Side-chain swaps in an antibody Fv against a Streptomyces TUDOR domain protein

The target was the hypervirulence associated protein TUDOR domain-containing protein from Streptomyces, possibly a single domain of it. Its site consisted mainly of strands, with an adjoining loop.

Target sequence: MSDSTDLRPGDLVEGVAAGSTHGTVLRRRLDREPWSGGTTSDGRERTVVSDGRGVDMLYTDTIKIIERAQ

Starting Fv: VH: QVQLQQSGPRLVRPSQTLSLTCAISGDSSSSSKVQLSWIRQSPSRGLEWLGRTLLTSRVRNDYAVSVKSRITVNPDTSRNQFTLQLNSVTPEDTALYYCARGERKKKGNLHVFHYWGQGTLVTVSS VL: QSALTQPASVSGSPGQSITISCTGTSSNIEKFELVSWYQQHPDKAPKVLLYEVSKRASGVSSRFSGSKSGNTASLTISGLQAEDQADYHCSSLANRYYTVFGGGTKLTVL

In silico complex, binder last:
Amino acid sequence: MSDSTDLRPGDLVEGVAAGSTHGTVLRRRLDREPWSGGTTSDGRERTVVSDGRGVDMLYTDTIKIIERAQ
Amino acid sequence: QVQLQQSGPRLVRPSQTLSLTCAISGDSSSSSKVQLSWIRQSPSRGLEWLGRTLLTSRVRNDYAVSVKSRITVNPDTSRNQFTLQLNSVTPEDTALYYCARGERKKKGNLHVFHYWGQGTLVTVSS
Amino acid sequence: QSALTQPASVSGSPGQSITISCTGTSSNIEKFELVSWYQQHPDKAPKVLLYEVSKRASGVSSRFSGSKSGNTASLTISGLQAEDQADYHCSSLANRYYTVFGGGTKLTVL
């Protein structure tokens, strides 16, 4: 089960960048609650995350919480 | 049925503050994640997204760069409404102003405006 | 100038198919693939037709379809009808959670 349904500001998360050629894994400290990124044309769900410096799109089913916010 | 009803003045003088209110009805869940936005339309610029907030106990706002220094969007969860304040207006702020809302989703979404208010034509002139 | 580029106008005859383009950049349309399309009749608020590139909103005819290639999204209307005469707007999610719109396209049905 993906961790993506209860993410909170301050969580450190990891996930595969959507659209990356090599399955690039990103690690981000969230500054906000994430939002839906809809689905790709082939039906894969995505999640939009922010760390305050930028916005990234991660495949929802790859998201893990590395460190939960206090 | 979700409905958005706008209110506010139609004439504002240059340098004053434009204030509009959007009341939301027909939503049976106040705990749903929805984004609430103001969008304006003019012949010269078309549709222009201005900013957003959440209608929850926790406020999160994003504002378009073009108005960021002058805009405030405030939710009022107790009245199920939200407001736009745009300071120091000029005639270039003359436009048809819309409030708009996303659809309720588990995570919410930022990319779709499912519901729109009726529009308020605001003229800025002396 | 609009962040997304649409043709100012397009026209077609009843029964034909037409396509309206919406061109953005690698930092909005291509990056997020979160394009929406709105139909706006005169003196009415916009109404969502499509979202997430190709998904139809509830109650929207299958004559409306959407696609994307690179940083260009397209709205196709098949079986053109008189009531399709309206303005059409595209939008995309952009960086920093912004939303950007195209300049709009006036569709005339001849």

Numbering runs sequentially along each chain, and residues marked heavy or light belong to the binder. At the start, heavy Leu54 and Leu110 lay against target Trp35, while light Phe32 covered target Val55 and Met57. Light Tyr97 spanned both patches. Heavy Asp62 and Lys33 formed salt bridges with target Arg32 and Glu33, respectively. All structures and effects described here were computed predictions about the interface, not measurements.

(1) The first variant changed heavy arginine 60 to aspartate, heavy histidine 111 to threonine and light phenylalanine 32 to isoleucine. The predicted effect on binding, judged against the starting design, was a large reduction. Heavy Arg60 had rested against target Arg32, and light Phe32 against target Val55 and Met57, while heavy His111 made only marginal contact. The variant could not be placed reliably on the target, so its new contacts were unknown.

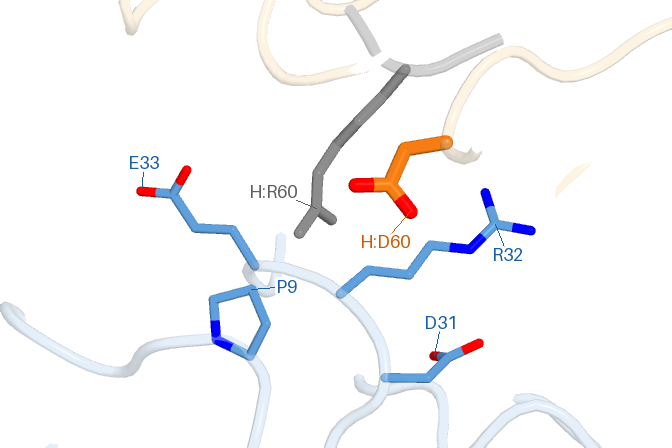
Heavy arginine 60 to aspartate is overlaid on the earlier pose, with the old side chain gray, the new one orange and target residues, including Asp31, Arg32 and Glu33, blue. Throughout, dashed lines are the polar contacts of just the one model drawn; a bond that most other predictions lack is treated as absent in the text.

(2) With heavy lysine 33 to arginine, heavy arginine 60 to aspartate and heavy lysine 107 to glutamine, predicted affinity sank far below that of the current lead, still the starting design. The original residues had met target Glu33, Arg32 and Ser36, respectively. No dependable complex emerged, although removing positive charge and adding a carboxylate near target Asp31 and Glu33 may have been unfavorable.

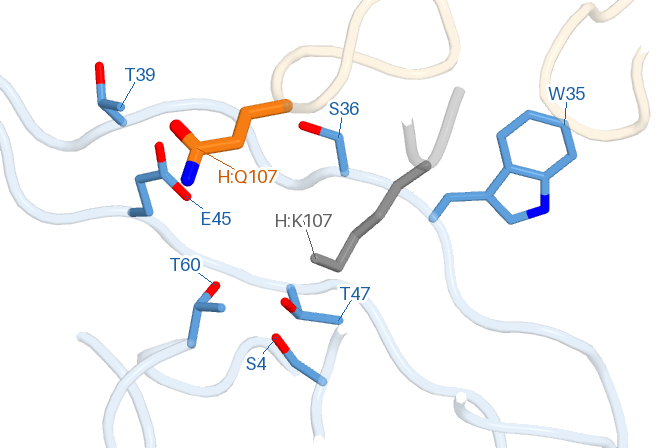
Heavy lysine 107 to glutamine is overlaid on the earlier pose near target Trp35, Ser36 and Glu45.

(3) As a result of swapping heavy lysine 107 to methionine, light phenylalanine 32 to valine and light glutamate 52 to tyrosine, much of the modelled affinity was lost. Light Glu52 had lain against target Gly38 and hydrogen-bonded to the Thr39 backbone, an arrangement that a bulky ring might not reproduce. The new binding geometry was uncertain, and no swap could be singled out.

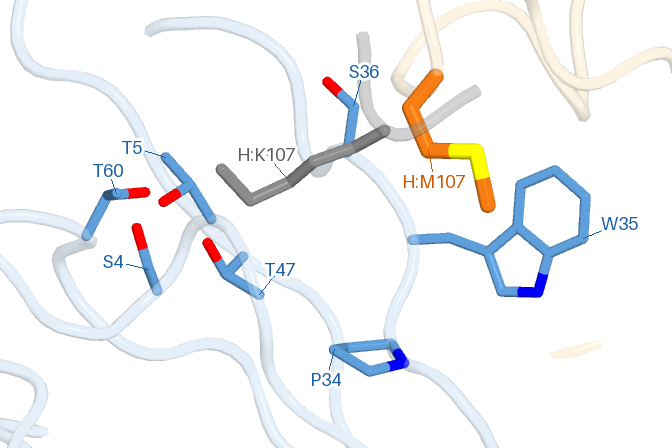
Heavy lysine 107 to methionine is superimposed on the earlier pose beside target Pro34, Trp35 and Ser36.

(4) As for heavy glycine 108 to asparagine, light phenylalanine 32 to arginine and light arginine 96 to glutamine, this variant was predicted to bind far more loosely. Heavy Gly108 had shared a backbone hydrogen bond with target Ser36, whereas light Arg96 was peripheral. No reliable structure resulted, but a charged arginine plausibly suited the nonpolar target Val55 and Met57 less well than phenylalanine had.

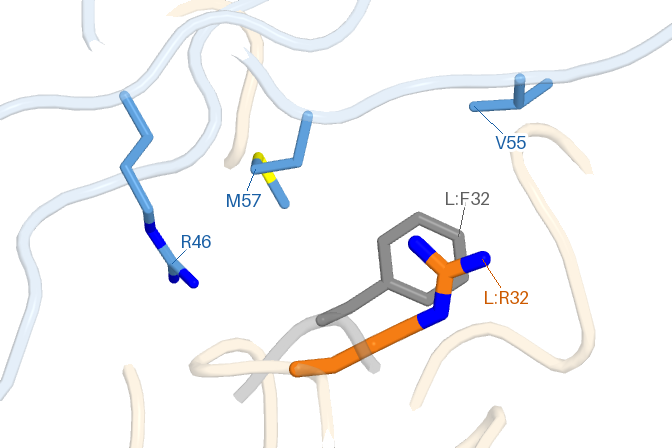
Light phenylalanine 32 to arginine is overlaid on the earlier pose with target Arg46, Val55 and Met57.

(5) Swapping heavy asparagine 109 to alanine and light asparagine 95 to tyrosine appeared to leave computed affinity lower. Heavy Asn109 had only brushed target Trp35 and Ser36, as light Asn95 had target Val55. These slight contacts did not explain the loss, and the variant's placement was doubtful.

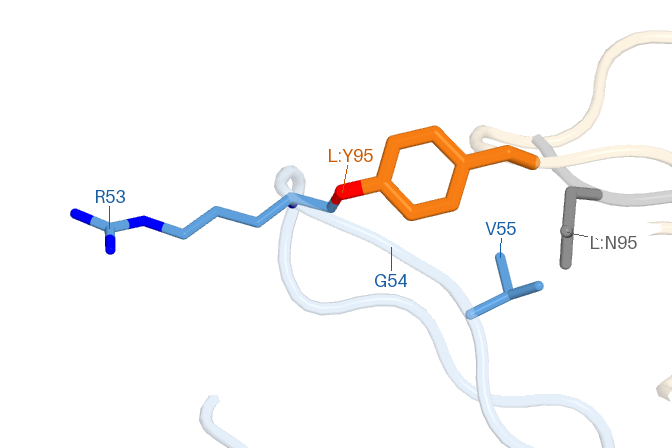
Light asparagine 95 to tyrosine is shown with target Arg53, Gly54 and Val55.

(6) The variant carrying heavy leucine 54 to valine and light phenylalanine 32 to leucine was expected to bind far less tightly than the current lead. The original side chains had covered target Trp35 and the Val55 and Met57 patch, respectively. Both replacements were hydrophobic but smaller, suggesting that reach or shape mattered at one or both positions, though no trustworthy pose confirmed this.

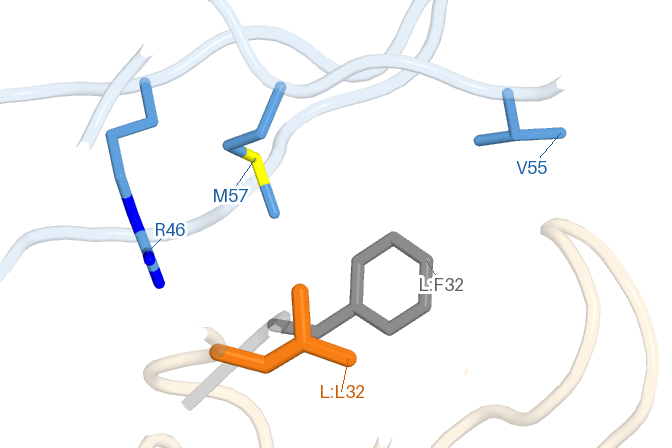
Light phenylalanine 32 to leucine is superimposed on the earlier pose near target Arg46, Val55 and Met57.

(7) The predicted effect of heavy asparagine 109 to methionine, heavy histidine 111 to asparagine and light glutamate 52 to leucine was a large reduction in binding. Both heavy residues had only grazed the target, while light Glu52 had bonded to the backbone of target Thr39. A leucine side chain cannot make that bond, which may have contributed, but the new contacts could not be established.

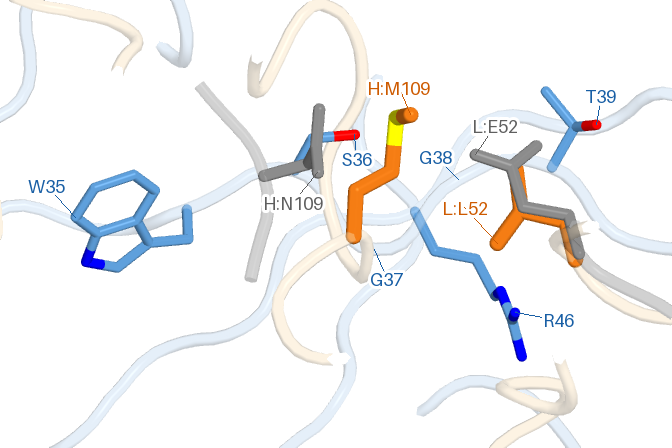
Light glutamate 52 to leucine and heavy asparagine 109 to methionine are overlaid on the earlier pose along target Trp35 through Thr39.

(8) With heavy asparagine 109 to threonine, light asparagine 95 to glutamate and light tyrosine 97 to tryptophan, predicted affinity rose above that of the current lead. Light Trp97 kept the tyrosine's packing against target Arg32, Trp35, Val48, Ser50 and Val55, but hydrogen-bonded to Ser50 instead of the Val48 backbone. Heavy Thr109 settled against target Gly37, and light Glu95 remained peripheral. The light Glu33 backbone gained a bond to target Arg46, while heavy Gly108 lost its bond to target Ser36. The broader indole may have fitted this surface better, although its contribution was not isolated. All three swaps were carried forward.

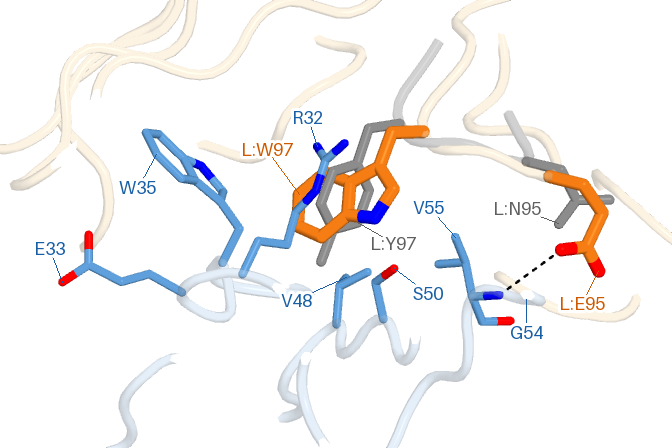
Light tyrosine 97 to tryptophan and light asparagine 95 to glutamate are shown with target Arg32, Trp35, Val48, Ser50 and Val55.

(9) As a result of light lysine 31 to tryptophan and light glutamate 52 to threonine, modelled affinity fell sharply. The original residues had hydrogen-bonded to the target backbone at Val55 and Thr39, respectively. A rigid indole and a short threonine may have been unable to reach the same atoms, but the complex was too uncertain to tell.

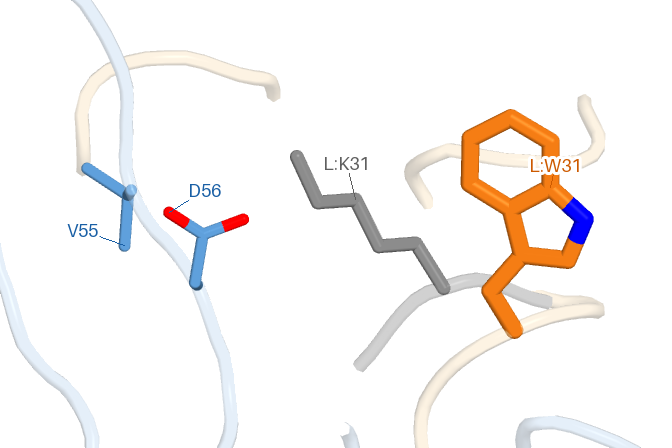
Light lysine 31 to tryptophan is overlaid on the earlier pose beside target Val55 and Asp56.

(10) In the case of heavy valine 34 to asparagine and heavy arginine 60 to tyrosine, the Fv was predicted to bind more tightly. Heavy Tyr60 still lay against target Arg32 and exchanged the arginine's bond to the target Asp31 backbone for one to Glu33. A neutral ring plausibly suited target Arg32 better than another positive charge did. Heavy Asn34, like the valine, only skimmed target Trp35. Elsewhere, heavy Lys33 traded its salt bridge for a bond to the target Pro34 backbone, heavy Arg58 met target Pro9, and heavy Gly108 regained its bond to target Ser36. Light Glu33 lost its bond to target Arg46. Both swaps joined the current lead.

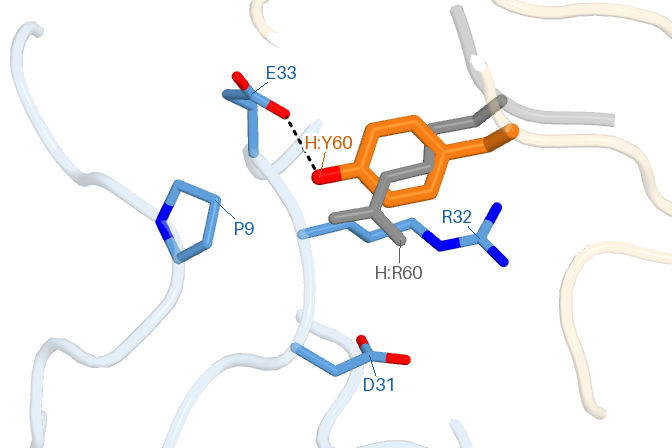
Heavy arginine 60 to tyrosine is shown with target Pro9, Asp31, Arg32 and Glu33.

(11) Swapping heavy leucine 110 to methionine and light tryptophan 97 to tyrosine seemed to leave predicted affinity lower. Heavy Met110 preserved contact with target Trp35. Light Tyr97 kept the bond to target Ser50 but no longer packed against Pro34, Trp35 or Val48, consistent with a preference for the larger ring. Light Glu95 gained a backbone bond to target Val55, while heavy Lys33, heavy Arg58 and light Lys55 gave up contacts.

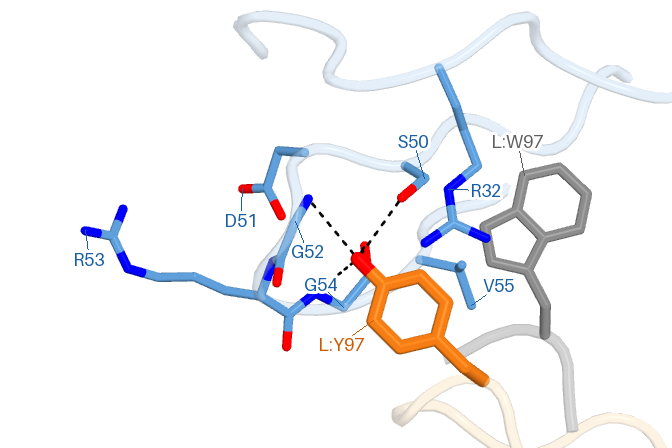
Light tryptophan 97 to tyrosine is shown near target Arg32, Ser50 and Val55.

(12) The variant with heavy threonine 109 to glutamine and light arginine 96 to proline was expected to bind less tightly than the current lead. Both positions touched the target only lightly before and after. However, heavy Gly108 and light Lys55 lost their bonds to the target backbone at Ser36 and Thr39, so the cost may have come indirectly through altered loop shape.

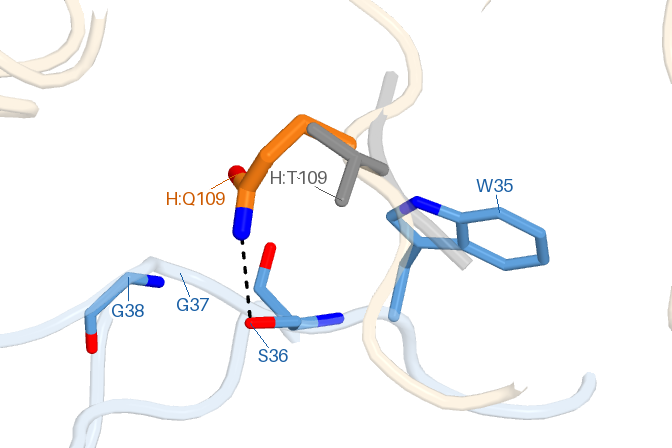
Heavy threonine 109 to glutamine is shown alongside target Trp35 through Gly38.

(13) The computed effect of light lysine 31 to glutamate, light lysine 55 to leucine and light tryptophan 97 to histidine was a large reduction in binding. The lysines had hydrogen-bonded to target Val55 and Thr39, and neither replacement side chain offered a donor. Histidine also provided less surface than the indole that had stretched from target Arg32 to Val55. Without a credible pose, these possible causes could not be separated.

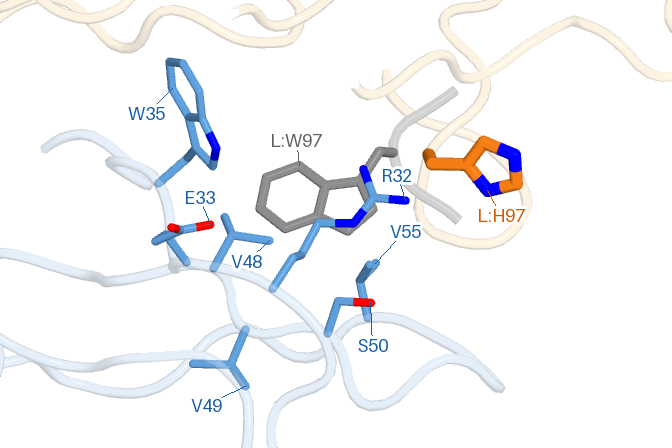
Light tryptophan 97 to histidine is overlaid on the earlier pose among target Arg32, Trp35, Val48, Ser50 and Val55.

(14) With heavy glycine 108 to alanine and heavy histidine 111 to glycine, predicted affinity climbed above that of the current lead. The backbone at heavy position 108 now bonded to target Trp35 instead of Ser36, while the backbones of heavy Lys107 and Leu110 took up bonds to target Ser36. Heavy Gly111 made no steady contact where the histidine had grazed target Ser36 through Gly38. Moving the flexible glycine may have let this loop align better with the target strand. Heavy Tyr60 gained a bond to the target Glu33 backbone, while heavy Ser57 lost its bond to that residue and light Lys55 its bond to the target Thr39 backbone. Both swaps were retained.

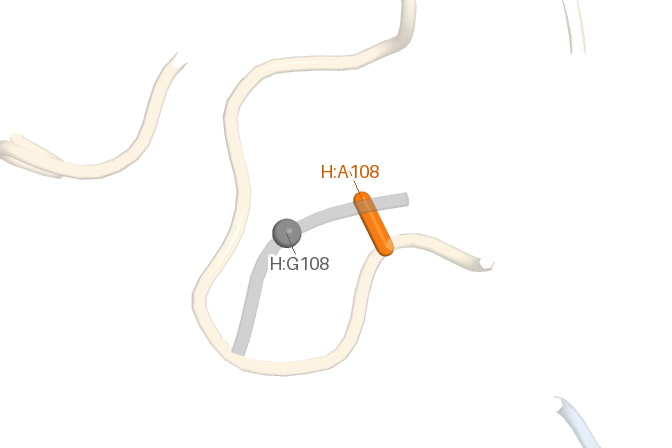
Heavy glycine 108 to alanine is shown with the old binder laid onto the new pose.

(15) As a result of heavy leucine 54 to lysine and heavy tyrosine 60 to glutamine, predicted affinity declined. Heavy Lys54 still lay against target Trp35 but brought a positive charge close to target Arg32. Heavy Gln60 kept contact with target Arg32 but lacked the tyrosine's packing and bonds at target Glu33. Heavy Ser57 regained its bond there, and heavy Arg58 left target Pro9. Repulsion and the missing ring may both have contributed, and neither swap was kept.

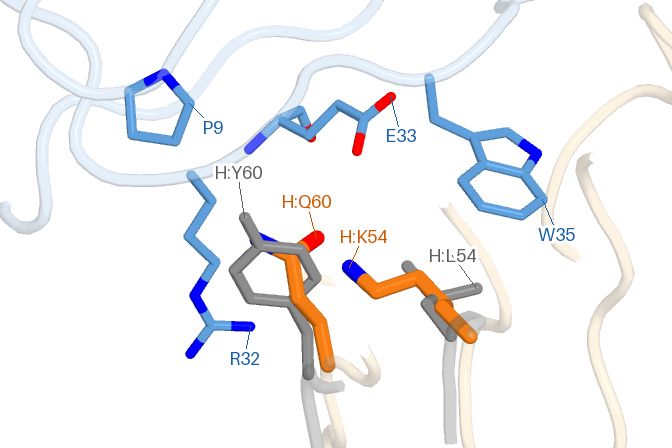
Heavy tyrosine 60 to glutamine and heavy leucine 54 to lysine are shown with target Pro9, Arg32, Glu33 and Trp35.

The best design overall was variant 14, which had a confidently modelled interface and was predicted to bind far better than the start. It had acquired heavy Asn34, Tyr60, Ala108, Thr109 and Gly111, together with light Glu95 and Trp97.

Final Fv: VH: QVQLQQSGPRLVRPSQTLSLTCAISGDSSSSSKNQLSWIRQSPSRGLEWLGRTLLTSRVYNDYAVSVKSRITVNPDTSRNQFTLQLNSVTPEDTALYYCARGERKKKATLGVFHYWGQGTLVTVSS VL: QSALTQPASVSGSPGQSITISCTGTSSNIEKFELVSWYQQHPDKAPKVLLYEVSKRASGVSSRFSGSKSGNTASLTISGLQAEDQADYHCSSLAERWYTVFGGGTKLTVL

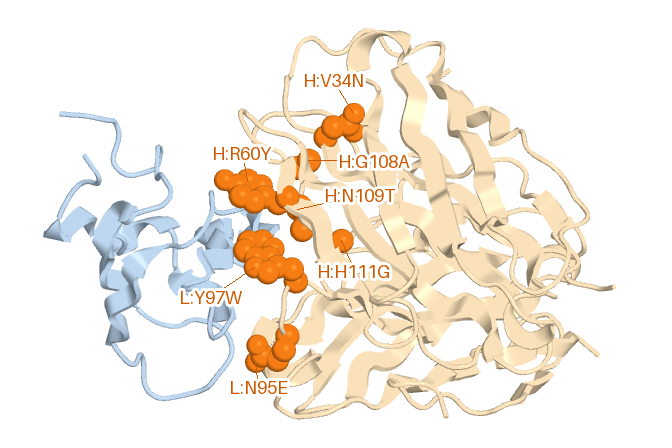
The final complex is shown with the target pale blue, the binder pale orange and side chains that differ from the start as orange spheres.

For this target, the predictions favored a hydrophobic center: tryptophan at light 97 across target Trp35, Val48 and Val55, leucines at heavy 54 and 110 against target Trp35, and phenylalanine at light 32 over target Val55 and Met57. At target Arg32 and Glu33, they favored a hydrogen-bonding aromatic at heavy 60, alongside the salt bridge from heavy Asp62. Small residues at heavy 108, 109 and 111 accompanied backbone bonding to target Trp35 and Ser36, while the long polar side chains of light Lys31, Glu52 and Lys55 bonded to target Val55 and Thr39.

The predictions disfavored variants with a nonaromatic residue at light 32, a smaller ring at light 97, lysine at heavy 54, aspartate or glutamine at heavy 60, or replacements for those polar light-chain residues. Because every variant combined swaps, each preference at a single position remained an inference.